Mutations in a minibinder designed against TsaE

The target is the tRNA threonylcarbamoyladenosine biosynthesis protein TsaE: MTSLNFTLKNIHQAAQFVLKHAQSNILCFHGQMGAGKTTLIKAIIAQLTGDGAQANSPTFGLVNEYTNENGETLAYHFDLYRIEDEAEALDMGIEEYLYGDKTVFLEWPEKISGLLPDASHYQIDIIDQNERKIGLK

The starting design is an 88-residue minibinder: NKLVNEIIEFIKENLNDPEAVVEFYKEEYLKSGGGDDYRGTLDFISQIMKEYEKRQTDRERKESAKKIFRAFFRYLRERLRERREREQ

Predicted structure:
């Protein structure tokens, strides 16, 4: 199966779909503003840790670090919407995250295409007010 | 492109020495007339990375090469910082 329709009530199925098809520690989410990228990423993190994940304050408003109950880093989440080019991302040291060993969730990955190694790419499409489709891109 | 191929072959032979690879790249890029241009340097490093990833199918070798590409982009970040500091 290469796509899945989902709603907020069964978003855990979309989270499982993403994790099942992941082939990289870098997970890239494509979709228009309001498609549900951030909501899905949070649901995935919840599956990785149950309800115990803690989000740390973003250092520059672009990255959130998620830790487990023991304070161990599980994942980073970058929302690159406001990045204008790769130089901005390099200034924040994004290569240390992309080429590290933790899971990295990226929104708006096209902003850094020149820095991006092989990654798992997903597309979220809006079906209607309540329904979305997640697919492999 | 001959230069991309030369660097990729050097990566294959030097997976455990990222500094040697970056130094080889710097020397060869200068010989080819490579400039101080950030966009051109970024595009060239990106091309090397993407060609290596396309050609290499061994998961362990791809994983080992991550240190090399991190070193390439770290080098590029340091060049951006140096240029910015000189302009201040």
């Amino acid at each position: 199966m290469t796509s899945l329709n989902f709603t907020l009530k069964n978003i855990h199925q979309a989270a499982q779909f993403v994790l099942k098809h992941a082939q990289s520690n870098i997970l890239c989410f494509h979709g228009q503003m309001g498609a549900g990228k951030t909501t899905l990423i949070k649901a995935i993190i919840a599956q990785l840790t149950g309800d115990g994940a803690q989000a740390n304050s973003p250092t520059f408003g672009l990255v959130n670090e998620y830790t487990n109950e023991n304070g161990e880093t599980l994942a980073y989440h970058f929302d690159l919407y406001r990045i204008e080019d790769e130089a901005e991302a390099l200034d924040m040291g994004i290569e240390e995250y992309l080429y590290g060993d933790k899971t990295v969730f990226l929104e708006w990955p096209e902003k850094i295409s020149g820095l991006l190694p092989d990654a798992s790419h997903y597309q979220i499409d809006i079906i209607d007010q309540n329904e979305r489709k997640i697919g492999l891109k | 492109n001959k230069l991309v191929n030369e660097i990729i072959e050097f990566i294959k032979e030097n997976l455990n020495d990222p500094e040697a690879v970056v130094e080889f790249y710097k020397e060869e890029y200068l010989k080819s007339g490579g400039g101080d241009d950030y966009r051109g340097t970024l595009d060239f490093i990106s091309q090397i990375m993407k060609e290596y990833e396309k050609r290499q199918t061994d998961r362990e070798r791809k994983e080992s090469a991550k240190k090399i590409f991190r070193a390439f982009f770290r080098y590029l970040r340091e060049r951006l910082r140096e240029r910015r500091e000189r302009e201040q």

The site on TsaE combines the acidic residues Glu86, Asp91, Glu95, Glu96 and Asp118 with nonpolar surface from Ala87, Leu90, Tyr99, Leu115 and Pro117. Binder helix 3 meets target Glu86, Ala87 and Leu90 at one end, then follows the target segment from Ser113 to Asp118, hydrogen bonding to its backbone. Binder helix 4 sets Phe69 and Phe73 against target Tyr99 and offers lysines and arginines to the surrounding carboxylates.

All structures and effects on binding are computed, not measured, and may be mistaken. Each mutant is made from the running best, initially the starting design, and is compared with it.

Mutant 1. After E53L, R70A, R74A and L80V, the predicted affinity for the target is lower. Binder Ala74 cannot make the salt bridge to target Glu96, while Leu53 and Ala70 give up hydrogen bonds to the backbone of target Asp118 and Tyr99, respectively. Binder Val80 still reaches target Ala87 but not Leu90. The lost polar contacts are a plausible cause, although their effects cannot be separated. The starting design is retained.

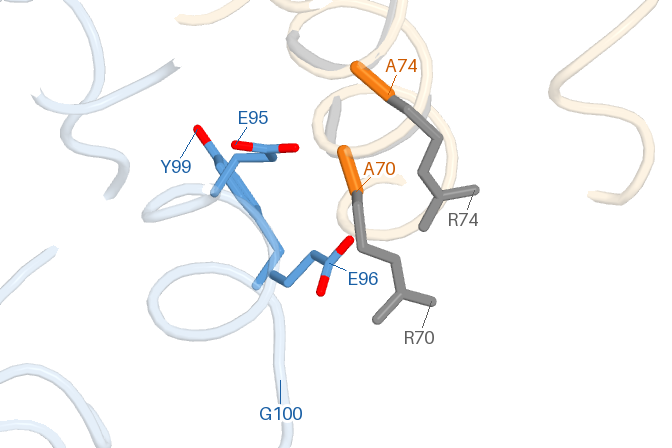
R70A and R74A near target Glu95, Glu96 and Tyr99, with old side chains in gray, new ones in orange and target residues in blue. These views use one predicted model apiece and draw its polar contacts as dashes; only those that persist from model to model count as bonds in the text.

Mutant 2. For K50V with R74E, the prediction is greatly reduced binding. Binder Lys50 donates a hydrogen bond to the backbone of target Ser113, which a valine side chain cannot do. At binder position 74, the salt bridge to target Glu96 gives way to a carboxylate near target Glu95, probably replacing attraction with repulsion. Neither mutation is kept.

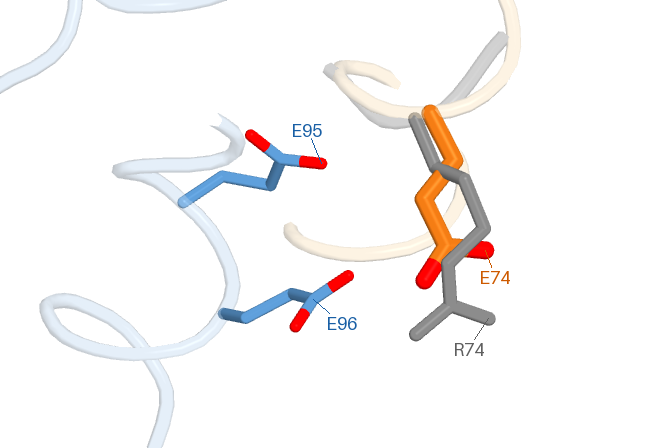
R74E beside target Glu95 and Glu96.

Mutant 3. Relative to the running best, Y38A, M49L, R61K and R70A seem to leave predicted complex formation about the same. Binder Ala38 loses the tyrosine's contacts with target Ala87 and Leu90, Leu49 retains only target Pro117, and Ala70 retains only target Tyr99. Binder position 61 has no lasting contact in either form. The contacts do not explain why these losses cost so little overall. The running best is unchanged.

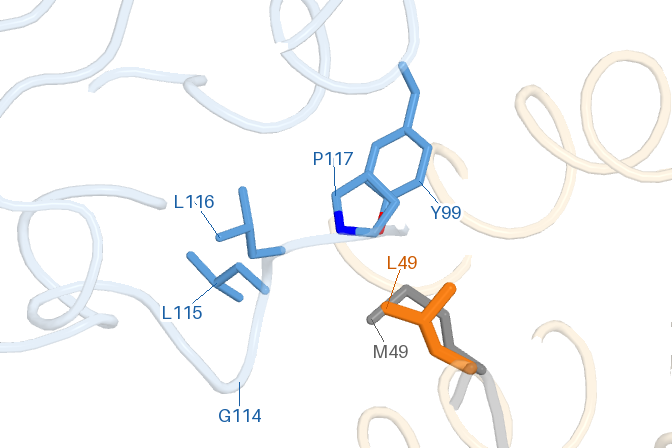
M49L with target Tyr99 and the segment from Gly114 to Pro117.

Mutant 4. After F69M and R70K, the computed affinity is much lower. Binder Met69 still lies against target Tyr99, and Lys70 trades a hydrogen bond to that residue's backbone for a salt bridge with target Glu96. Farther away, target Asp118 loses its salt bridge to binder Lys62 and its packing against binder Glu53. Replacing a rigid ring and a guanidinium group may change how the helices sit on the target. The pair is discarded.

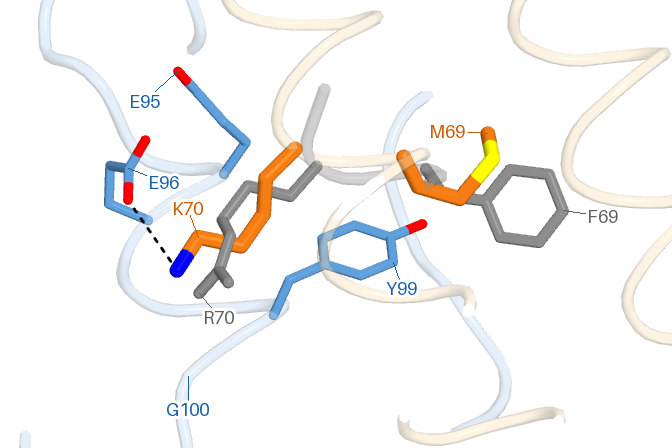
R70K and F69M near target Glu95, Glu96, Tyr99 and Gly100.

Mutant 5. For M49L with L76V, the prediction is enhanced binding. Binder Leu49 touches target Pro117 but lacks the methionine's reach to Tyr99 and Leu116, and the shorter binder Val76 only grazes target Leu90. Binder Arg39 also loses its salt bridge to target Glu86, and binder Leu42 its packing there. These reduced contacts do not account for the gain. Both mutations are carried forward in the new running best.

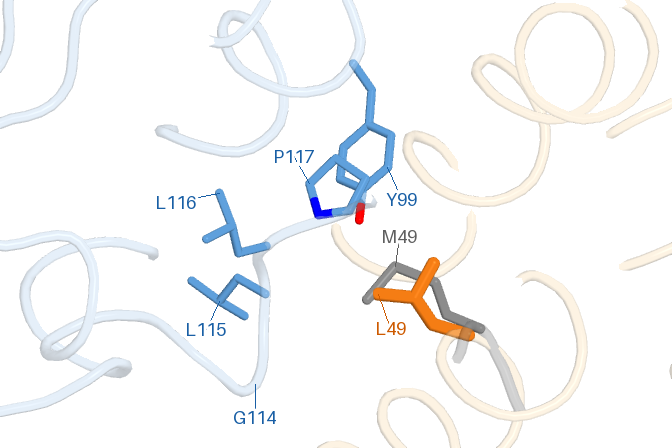
M49L beside target Tyr99, Leu115, Leu116 and Pro117.

Mutant 6. Relative to the running best, E23K, Y29A, Y52F and R70L are predicted to favor complex formation. Binder Leu70 gives up the arginine's hydrogen bond to the backbone of target Tyr99 but rests against target Glu95, Glu96 and Tyr99, and binder Arg77 gains packing on Glu95. Leucine may suit the surface formed by the tyrosine ring and the glutamates' methylene groups. Binder positions 23, 29 and 52 make no persistent target contact, though they could contribute through the fold. All four mutations join the running best.

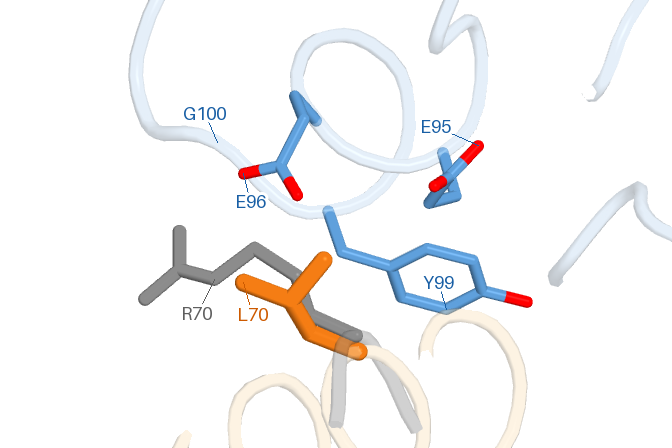
R70L with target Glu95, Glu96, Tyr99 and Gly100.

Mutant 7. After K50W and V76Q, the expected affinity is much lower, and the mutant cannot be placed reliably on the target. In the running best, binder Lys50 hydrogen bonds to the backbone of target Ser113 and Leu116, and binder Val76 sits at the edge of target Leu90. A bulky indole is probably a poor substitute for the slender lysine, and glutamine brings a polar group toward a nonpolar side chain. Both mutations are dropped.

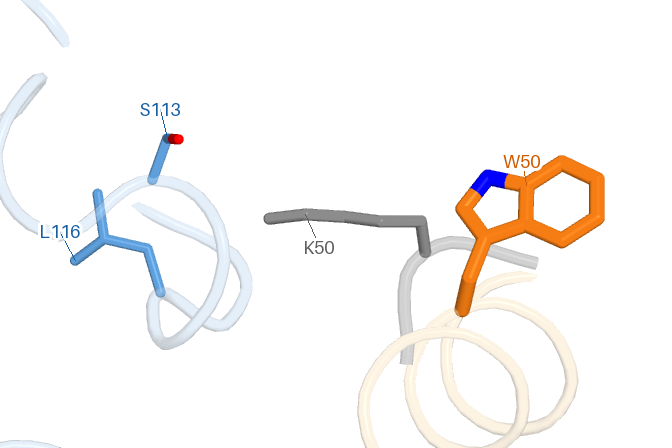
K50W near target Ser113 and Leu116.

Mutant 8. For L70F with L80Y, the prediction is sharply reduced binding. Binder Phe70 contacts target Glu95 and Glu96 but no longer Tyr99, while binder Tyr80 extends to target Asp91. Contacts with target Glu86 and Leu90 return elsewhere, but binder Tyr38 loses its hydrogen bond to Ala87 and its packing on Leu90, and binder Leu49 leaves target Pro117. The larger rings may push the interface into a poorer fit. The running best stands.

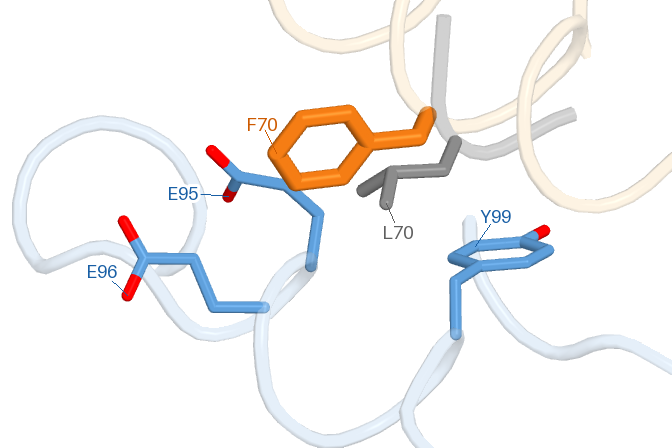
L70F beside target Glu95, Glu96 and Tyr99.

Mutant 9. Relative to the running best, L42V and R74Y seem to strongly disfavor formation of the modelled complex. Binder position 42 only skims target Glu86, Gly114 and Leu115 with either side chain. Binder Tyr74 lies against target Glu96 without the arginine's salt bridge, and binder Lys66 loses its hydrogen bond to target Gly100. The missing charge is the likelier cause, consistent with mutants 1 and 2. Neither mutation is retained.

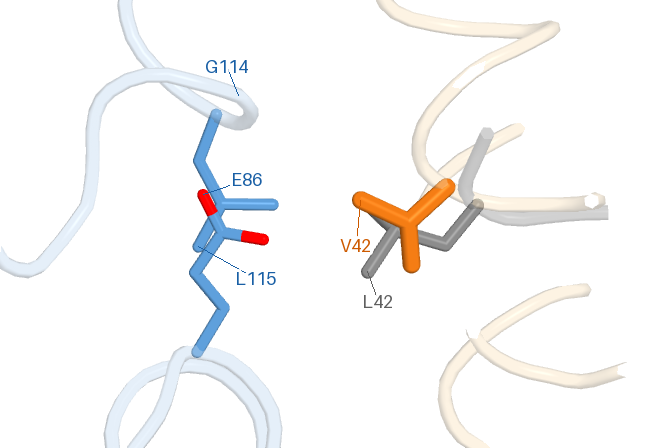
L42V with target Glu86, Gly114 and Leu115.

Mutant 10. After K50Q, E53Y, K66R and R77W, the predicted affinity is far lower, and no dependable bound structure emerges. In the running best, binder Arg77 packs against target Leu90 and pairs with target Glu95 and Glu96. Tryptophan offers nonpolar surface but no charge. The other mutations all replace residues that hydrogen bond to the target backbone, so the loss may have several sources. The set is discarded.

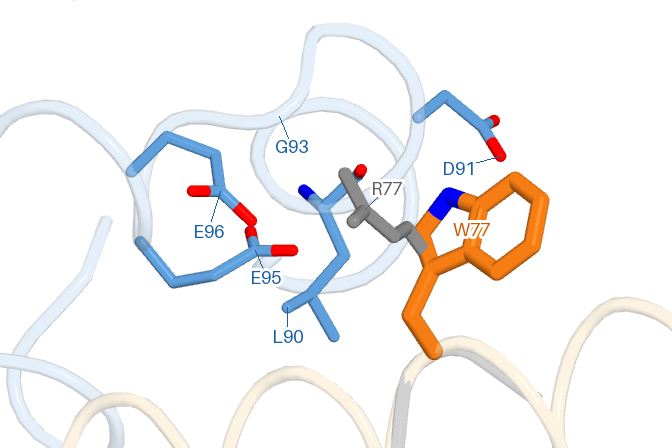
R77W, with the mutant overlaid on the earlier design's pose, near target Leu90, Glu95 and Glu96.

Mutant 11. For L42M with E53D, the prediction is essentially unchanged binding. Binder Met42 makes fuller contact than leucine with target Glu86, Gly114 and Leu115, and binder Leu49 now reaches Leu115. The shorter binder Asp53 loses target Pro117 but keeps the hydrogen bond to the backbone of target Asp118, still close to that residue's like charge. Binder Tyr38 loses its hydrogen bond to target Ala87. Gains and losses may cancel, and the mutations are not carried forward.

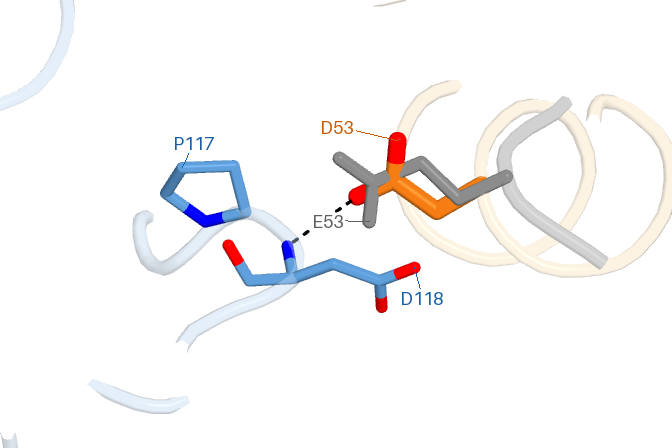
E53D beside target Pro117 and Asp118.

Mutant 12. Relative to the running best, E53A, L70K, F73V and R84Y are expected to strongly disfavor complex formation. The mutant's placement is uncertain, so only the old contacts are informative. Binder Phe73 spans target Glu95, Tyr99 and Leu115, a space that valine probably underfills. The set also removes the side chain of binder Arg84, which pairs with target Asp91, and alters the binder residues facing target Tyr99 and Asp118. None of it is kept.

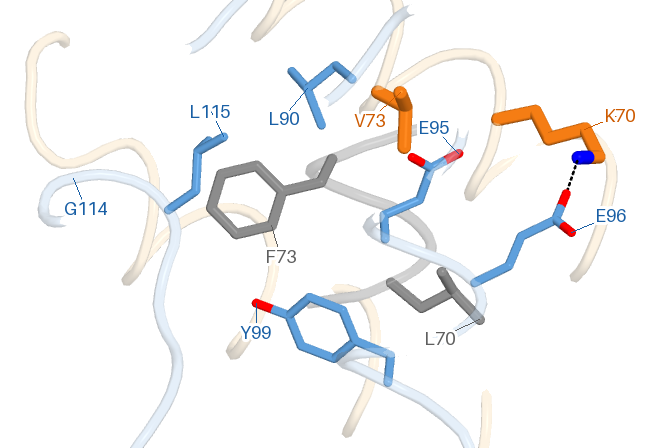
F73V and L70K among target Leu90, Glu95, Glu96, Tyr99 and Leu115.

Mutant 13. After L49Y, K62R, F73D and L80M, the computed affinity is much lower, with no well-defined binding mode. Binder Asp73 would put a carboxylate against target Tyr99 and Leu115 and near Glu95, where both burial and charge repulsion are likely to be costly. The other mutations affect the binder's partners for target Pro117, Asp118 and Ala87 and may add to the effect. The running best is retained.

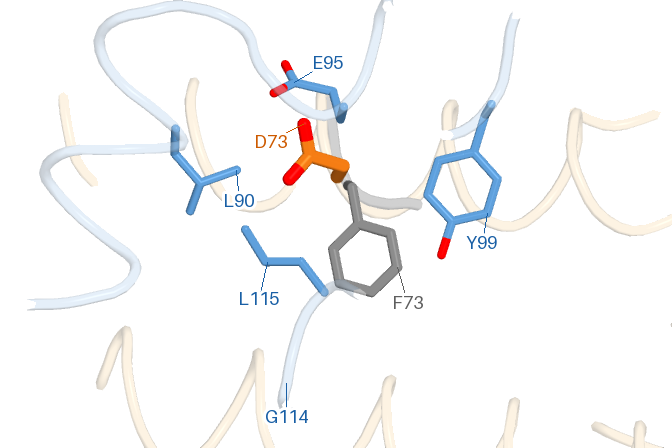
F73D, superimposed on the earlier design's pose, with target Leu90, Glu95, Tyr99 and Leu115.

Mutant 14. For K50R, E53Y, K62Y and F73Y, the prediction is greatly reduced binding, and the bound geometry is unresolved. Binder Tyr62 cannot reproduce the lysine's salt bridge to target Asp118. Binder Tyr73 keeps an aromatic ring, but its hydroxyl may be hard to accommodate near target Glu95 and Leu115. With the binder's hydrogen-bonding Lys50 and Glu53 replaced as well, no single cause can be assigned. The mutations are dropped.

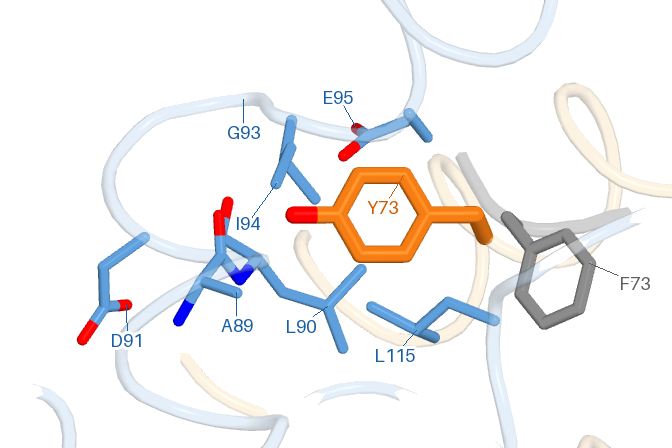
F73Y, laid onto the earlier design's pose, near target Leu90, Ile94, Glu95 and Leu115.

Mutant 15. Relative to the running best, F69L and R77Y are predicted to strongly disfavor complex formation, and the new contacts cannot be read with confidence. Binder Leu69 remains hydrophobic but lacks the ring that meets target Tyr99. Binder Tyr77 has no positive charge for target Glu95 and Glu96. Together with mutants 4 and 10, this suggests that nonpolar bulk alone is not enough at one or both positions. Neither mutation is adopted.

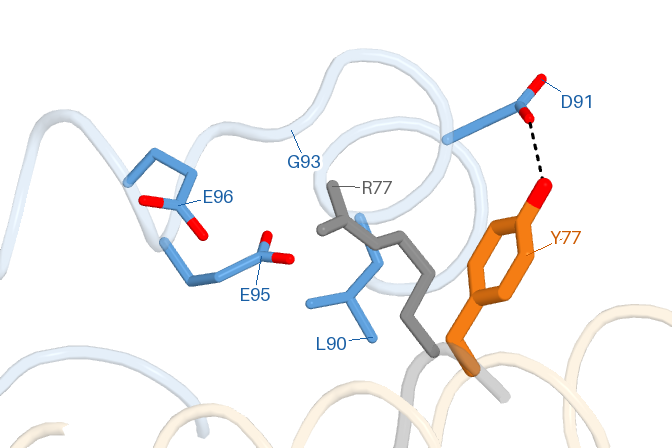
R77Y with target Leu90, Asp91, Glu95 and Glu96.

Mutant 16. After L42H, K50L, K66I and F73Y, the expected affinity is far lower, and the complex has no reliable arrangement. Binder Leu50 and Ile66 lack the amino groups that bond to the target backbone at Ser113, Leu116 and Gly100, and they reduce the positive charge facing an acidic site. Binder His42 and Tyr73 would both add polarity near target Leu115. Any of these changes could contribute, and the running best stands.

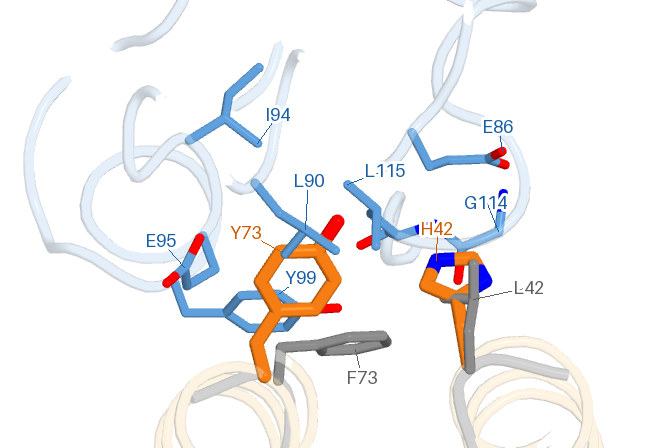
F73Y and L42H, overlaid on the earlier design's pose, with target Glu86, Glu95, Tyr99 and Leu115.

Mutant 17. For F69Y, R74N, L80W and R84H, the prediction is much weaker binding, with the binder's position left in doubt. The mutant lacks binder Arg74 and Arg84, the salt-bridge partners of target Glu96 and Asp91. Binder Trp80 may also crowd target Ala87, and binder Tyr69 would add a hydroxyl near target Tyr99. Lost charge and added bulk plausibly act together. The set is not kept.

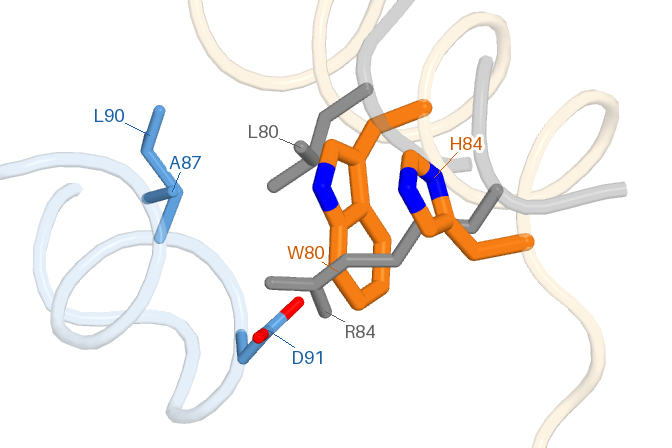
L80W and R84H, superimposed on the earlier design's pose, near target Ala87, Leu90 and Asp91.

Mutant 18. Relative to the running best, L49G and R74Q seem to disfavor formation of the modelled complex. Binder Gly49 loses contact with target Pro117, and glycine tends to destabilize helices. Binder Gln74 holds target Glu96 by a hydrogen bond in place of the salt bridge, while binder Lys66 no longer bonds to target Gly100. A neutral donor may be only a partial substitute for arginine. Neither mutation is carried forward.

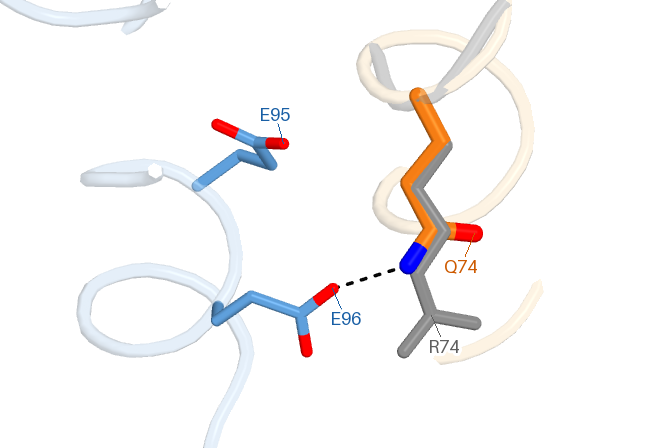
R74Q beside target Glu95 and Glu96.

Mutant 19. After A20K and K54R, the predicted affinity is about the same. Binder position 20, in helix 2, and position 54, in helix 3, have no sustained contact with the target before or after mutation. The added positive charge is probably too far from the target's carboxylates to matter. The running best is unchanged.

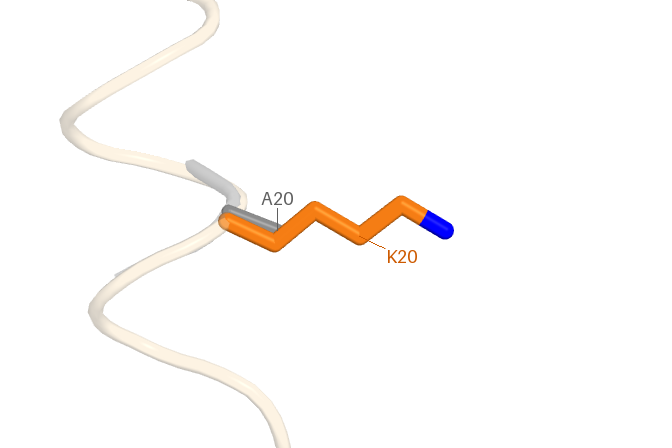
A20K, with no target residue close enough to be drawn.

The best design overall is mutant 6, which carries E23K, Y29A, M49L, Y52F, R70L and L76V. It is predicted to bind far better than the starting design, and its interface is modelled with confidence. Its sequence is: NKLVNEIIEFIKENLNDPEAVVKFYKEEALKSGGGDDYRGTLDFISQILKEFEKRQTDRERKESAKKIFLAFFRYVRERLRERREREQ

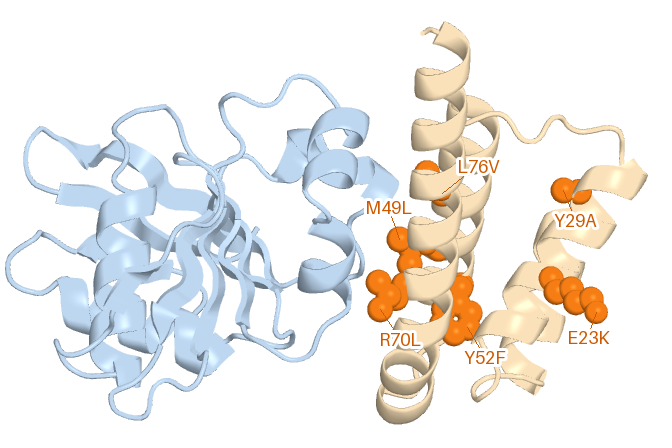
The whole final complex, with the target in pale blue, the binder in pale orange and side chains that differ from the start as orange spheres.

The predictions favor a binder that meets this site with a nonpolar center flanked by well-placed positive charges. Every mutant combines mutations, so the preference at any one position is an inference. At the center, binder Phe69, Leu70 and Phe73 gather around target Tyr99, with Phe73 also reaching Leu115. Around them, binder Arg74 and Arg77 pair with the target's Glu95 and Glu96 patch, Arg84 with target Asp91, and Lys62 with target Asp118. Binder Ser46, Lys50, Glu53 and Lys66 supply hydrogen bonds to the target backbone. Modest aliphatic side chains suit the margins, as with binder Leu49, Val76 and Leu80, while Ala38, Met42 and Asp53 each occur in mutants with little net change in predicted binding.

The predictions weigh against neutralizing or reversing the binder's salt-bridging charges, although arginine is dispensable at binder position 70, where it forms no salt bridge. They also weigh against large rings at binder positions 70 and 80 and glycine at position 49. Every mutant that replaces binder Lys50, Phe69, Phe73 or Arg77 is predicted to bind far more weakly, even when the replacement is as similar as arginine for lysine or tyrosine for phenylalanine.